# Reading the interface of a GldH minibinder

The target is the gliding motility lipoprotein GldH from Bacteroidota: MRIFYHFIHIILFTIVFHSCDPDRVYEKNIRIPDGIWERNNPIRFEVIIQDTISPHNLYINIRNTGLYPVSNLYLFITTTAPSGHSVKDTVEIILADERGKWLGKGLGDIWDLQKLYKQNVRFAQKGMYVFEYEQAMRIEKLPFILDAGLRIEKSR

The starting design is a 65-residue minibinder: MNIKLEFYEYLKEKYKDKKIFRKLLSMPGVYEPISDDESKFILLDEKGNEKLVFRFKDGKFTLEK

The binder's first helix lies against target L67, P69, I139 and P143, and its second against target D34, I36 and F144. A loop and two strands reach target G66, L67, D109 and I110. All structures and binding effects here are computed, not measured.

Each candidate is compared with the working design, the best so far, which begins as the starting sequence. Changes always refer to binder residues.

## Around the target's G66–P69 loop and D109

Binder I3 has no steady target contact, while G29 shares a backbone hydrogen bond with target G66. Does I3L+G29F bind more tightly than the working design?

Result: No, it is predicted to bind far less tightly, and no reliable pose emerges. A ring replacing glycine may obstruct the close approach of the backbones, though I3L could contribute.

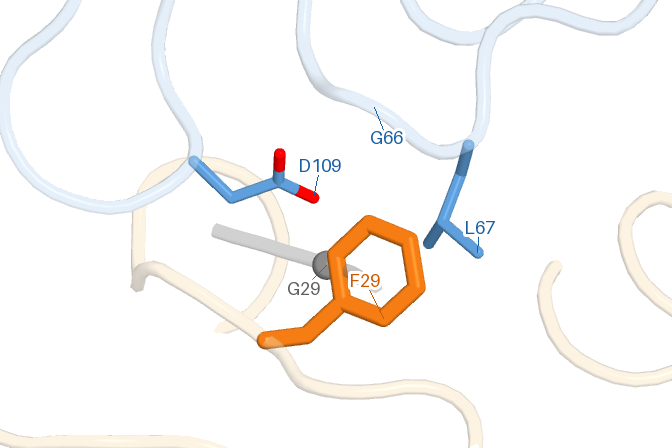
G29F, with the old residue in gray, the new side chain in orange and target G66, L67 and D109 in blue. These views use one predicted model apiece and draw its polar contacts as dashes; the text follows the consensus of the predictions, so the two can differ.

Binder K4, in the first helix, rests on target L67 and P69 and hydrogen-bonds to the backbone of G66 and Y68. How does K4T fare?

Result: It fares far worse in prediction, with no dependable placement. Threonine is probably too short to reach those backbone groups.

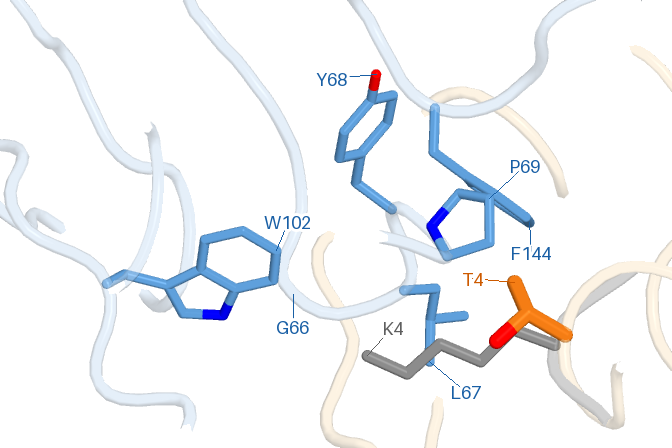
K4T laid onto the earlier pose, beside target G66, L67, Y68 and P69.

Binder V30, in the first strand, touches target D109. True or false: V30E would boost affinity.

Result: False; predicted affinity drops sharply. E30 still meets the aspartate, and the two negative charges likely repel.

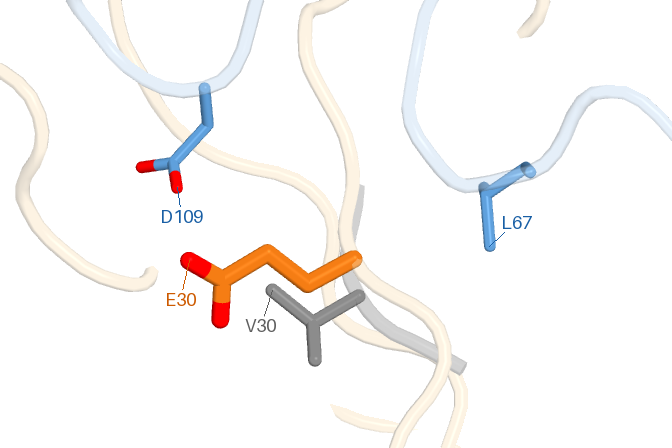
V30E beside target L67 and D109.

Binder K4 bonds to the target's loop, while Y31 only grazes target G66 and L67. What is the binding verdict on K4R+Y31F?

Result: Unfavorable, with weaker predicted binding. R4 keeps its contacts with target L67, Y68 and P69 but loses the G66 bond. Arginine's broader tip may fit less well, although Y31F may share the blame.

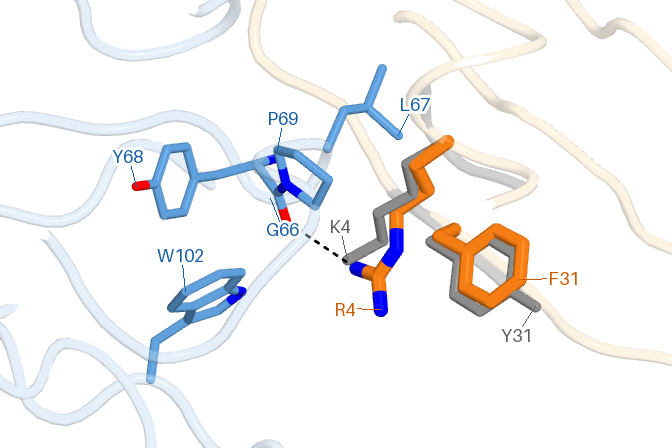
K4R+Y31F beside target G66, L67, Y68 and P69.

Binder L43, in the second strand, brushes target L67. True or false: L43Y would favor binding.

Result: False; it is expected to disfavor binding strongly. Y43 presses on target L67, but the pose shifts, costing binder K4 its bond to target Y68, and binder L5 and P28 their contacts with target I139 and D109, respectively. The larger ring may lever the binder out of place.

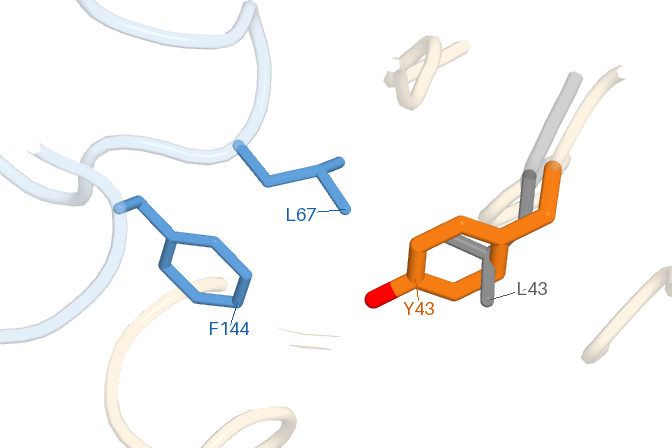
L43Y beside target L67 and F144.

Binder G29 bonds to target G66, and binder L44 lies against target D109. Does G29Y+L44H bind more tightly?

Result: No, modelled binding is far weaker, without a convincing pose. Crowding at position 29 is again plausible, but cannot be separated from the histidine's effect.

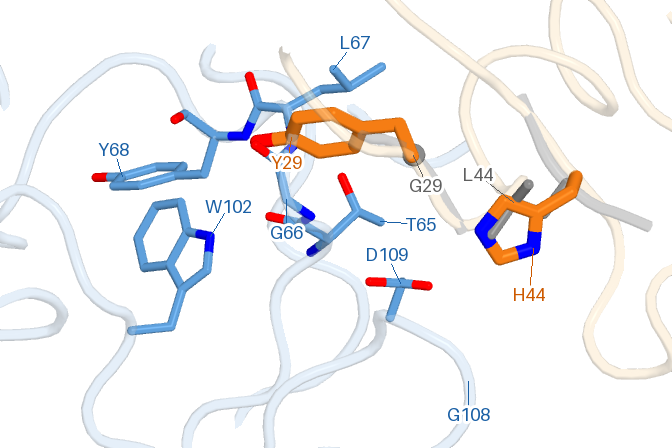
G29Y+L44H laid onto the earlier pose, near target G66, L67 and D109.

Binder K4 donates hydrogen bonds to the target loop that binder Y31 skims. How does K4Y+Y31F fare?

Result: It fares far worse computationally, and its placement is uncertain. Since K4R+Y31F suffers less, tyrosine appears a poorer substitute than arginine, perhaps because it lacks a flexible, positively charged tip.

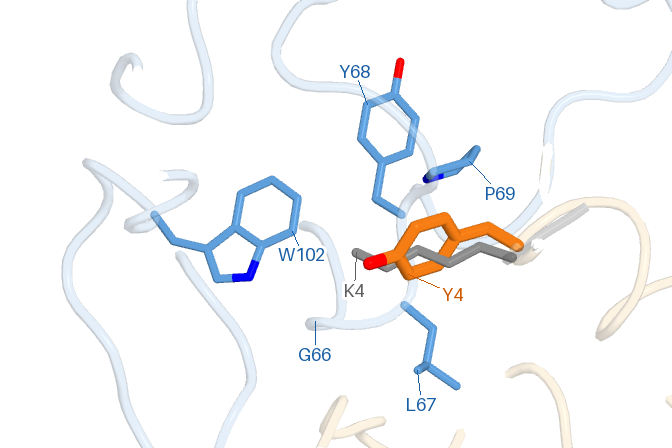
K4Y laid onto the earlier pose, beside target G66, Y68 and P69.

Binder F7 contacts target L67, next to the bond between binder G29 and target G66. True or false: F7L+G29Y would raise affinity.

Result: False; computed affinity falls steeply, and no clear pose is found. Bulk at position 29 remains a suspect, as does losing the F7 ring.

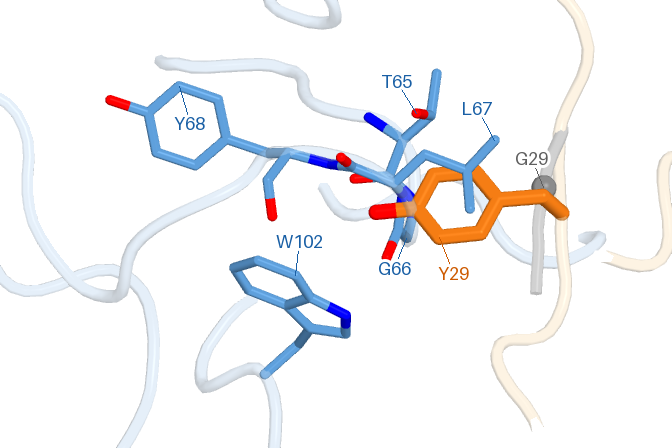
G29Y laid onto the earlier pose, near target T65, G66 and L67.

## The nonpolar surface around target P143 and its neighbors

Binder Y8 sits on target P143, and binder F41 on target L67. What is the verdict on Y8W+F41L?

Result: Unfavorable, with much weaker predicted binding and no trustworthy pose. Enlarging one ring or removing the other could spoil the fit.

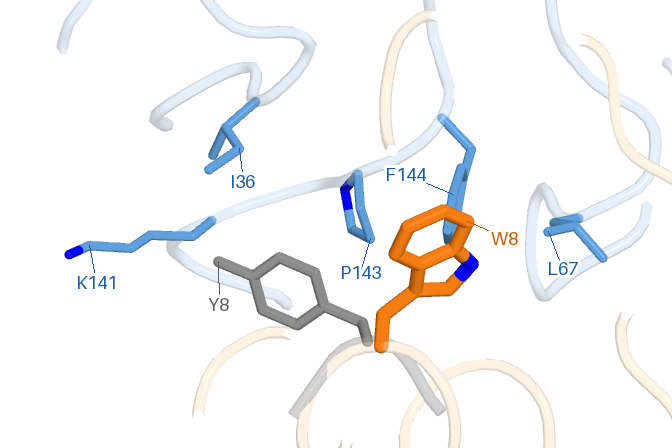
Y8W laid onto the earlier pose, near target I36, P143 and F144.

Binder L25, in the second helix, nestles against target I36 and F144. True or false: L25V would favor binding.

Result: False; it is predicted to disfavor binding. V25 only skims target D34, G35, T65, F144 and L146, suggesting that valine is too short. Binder Y8 gains contact with target F144 and a bond to the D34 backbone, but binder K4 loses its bond to target G66, and binder L5 leaves target P69 and I139.

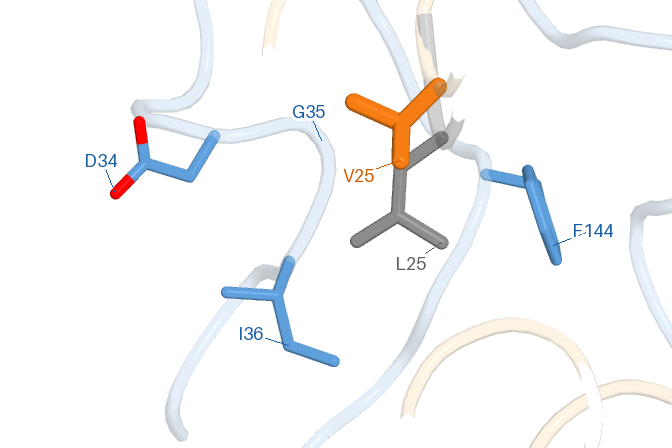
L25V beside target D34, G35, I36 and F144.

Binder K4 holds the target's G66–P69 loop, while binder P28, itself in a loop, touches target D109 and I110. Does K4F+P28E bind more tightly?

Result: No, it is modelled to bind far less tightly, in a different pose. F4 lies among target residues including Y68, M137 and L142. E28 makes a backbone hydrogen bond with target S71 but approaches negatively charged target E92. Lost lysine bonds and charge repulsion may both matter.

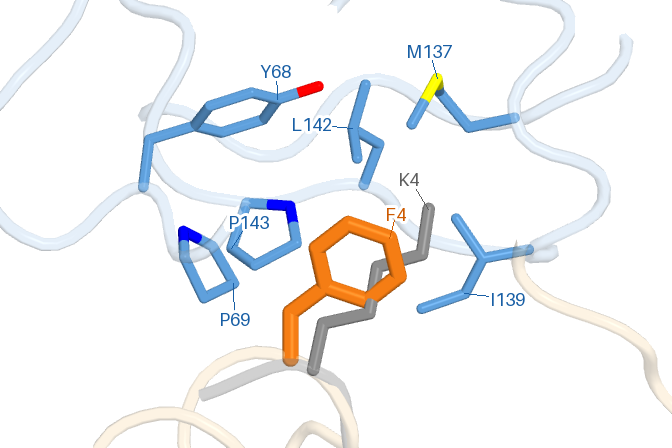
K4F with the old binder laid onto the new pose, near target Y68, P69, M137 and L142.

Binder L5 covers target P69 and I139, and binder F41 meets target L67. How does L5N+F41H fare?

Result: It fares far worse in prediction, with no settled pose. Both changes bring polar groups to nonpolar contacts, so either could be responsible.

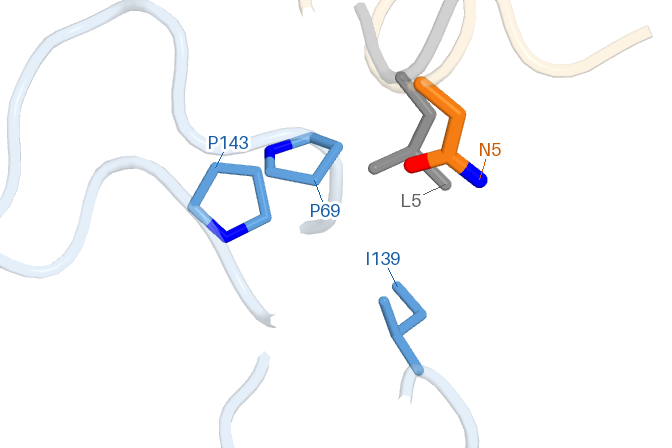
L5N laid onto the earlier pose, beside target P69, I139 and P143.

Binder V30 rests against target D109. True or false: V30L would boost affinity.

Result: False; expected affinity goes down. L30 touches the same aspartate, so the contacts do not explain the loss.

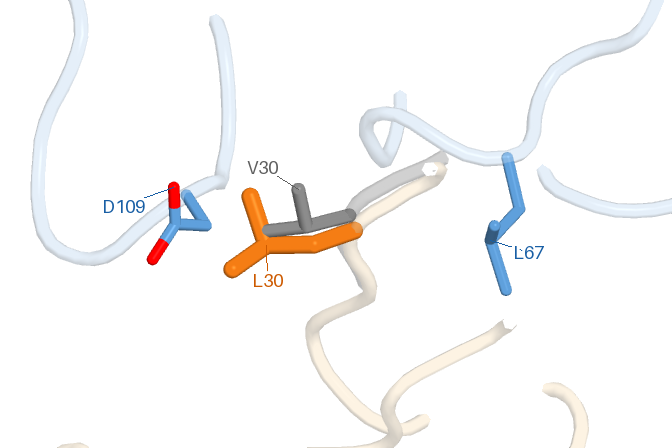
V30L beside target L67 and D109.

Binder Y8, in the first helix, leans on target P143. What is the verdict on Y8A?

Result: Unfavorable, with much weaker computed binding. A8 contacts target I36 and F144 instead, and binder V30 loses target D109. Aromatic rings pack well against proline, and a methyl group probably cannot replace that surface.

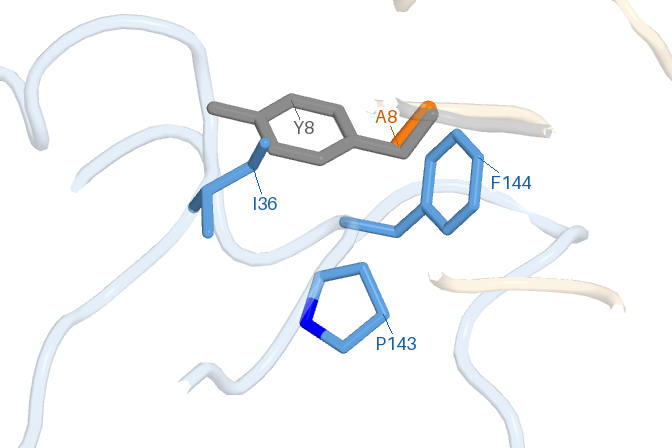
Y8A with the old binder laid onto the new pose, near target I36, P143 and F144.

Binder L5 touches target P69 and I139, and binder V30 touches target D109. True or false: L5W+V30K would favor binding.

Result: True, predicted binding improves, and this candidate becomes the working design. W5 keeps leucine's partners and adds target P143, while K30 stays against target D109. Binder S26 gains a hydrogen bond to the target G35 backbone, and binder L43 settles on target L67. Tryptophan's broad ring may cover more nonpolar surface, and lysine may suit the nearby negative charge, though no salt bridge appears. Neither change can be credited alone.

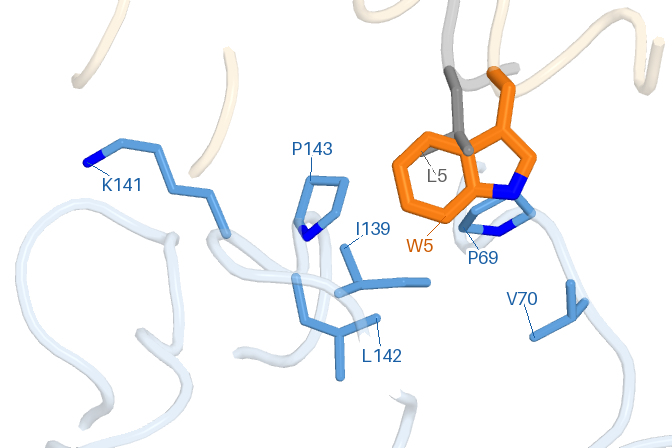
L5W beside target P69, I139 and P143.

## The binder's strands

Binder S39, in the second strand, makes no lasting target contact. Does S39A bind more tightly than the new working design?

Result: No, it is predicted to bind about as tightly, and is not kept. A39 also lacks a steady contact, which likely explains the indifference.

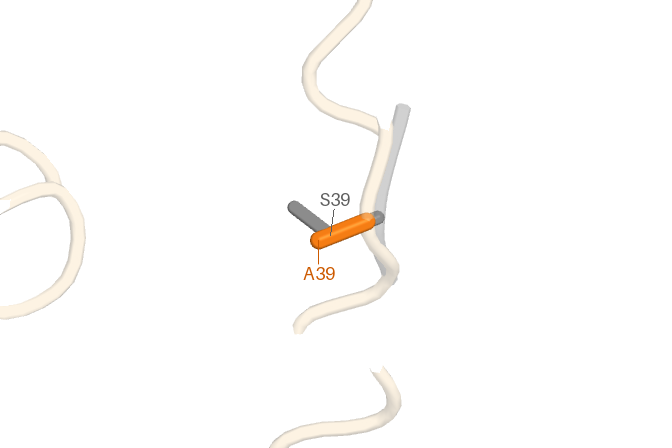
S39A, with no target residue close enough to be drawn.

Binder G29 pairs with the backbone of target G66, and binder K30 meets target D109. How does G29K+K30L fare?

Result: It fares far worse in the model, without a reliable pose. This fits a need for glycine at position 29, though leucine at 30 is also unfavorable in an earlier candidate.

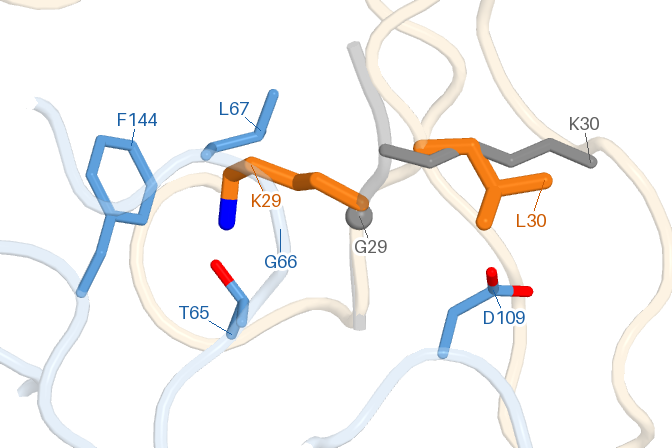
G29K+K30L laid onto the earlier pose, near target G66, L67 and D109.

Binder Y31, in the first strand, lightly touches target G66 and L67. True or false: Y31M would boost affinity.

Result: True, predicted affinity goes up, and the change joins the working design. M31 merely grazes target L67, and binder L43 loses its packing there, so the contacts leave the gain unexplained.

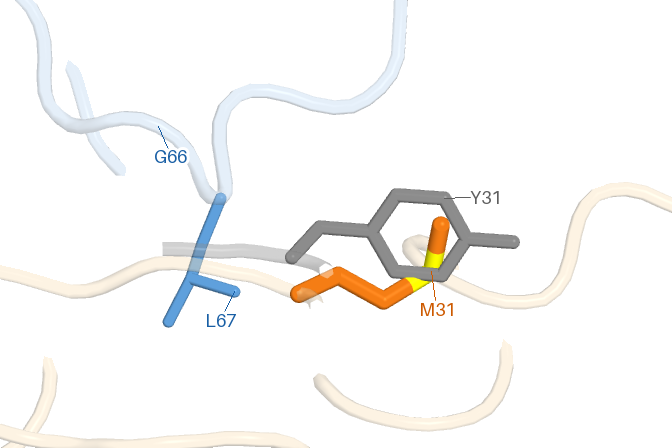
Y31M beside target G66 and L67.

## What GldH wants from a binder

The best design carries L5W+V30K+Y31M and is predicted to bind far better than the start, with a confidently modelled interface: MNIKWEFYEYLKEKYKDKKIFRKLLSMPGKMEPISDDESKFILLDEKGNEKLVFRFKDGKFTLEK

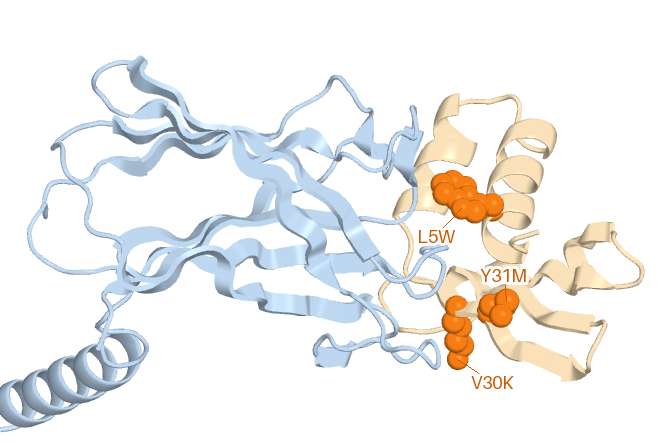
The whole final complex, with the target pale blue, the binder pale orange and the side chains of L5W+V30K+Y31M as orange spheres.

At the target's G66–P69 loop, the predictions favor hydrogen bonds to the backbone, made by binder N2, K4 and G29. Lysine appears best at position 4 and glycine at 29, although glycine is only ever replaced alongside another change.

They also favor substantial nonpolar side chains around those bonds: binder W5 across target P69, I139 and P143, binder Y8 on target P143, binder F7 and F41 on target L67, and binder L25 against target I36 and F144. Binder R22 forms a salt bridge with target D34, binder S26 bonds to target G35, and binder P28 and L44 meet target D109, though none of these four is varied alone. Methionine is preferred to tyrosine at 31. Lysine at 30 is compatible with the improvement, but is not among the final design's steady contacts.

The predictions argue against negative charge beside target D109, extra bulk at binder positions 29 and 43, leucine at 30, shorter side chains at 8 and 25, and polar replacements at 5 and 41 together.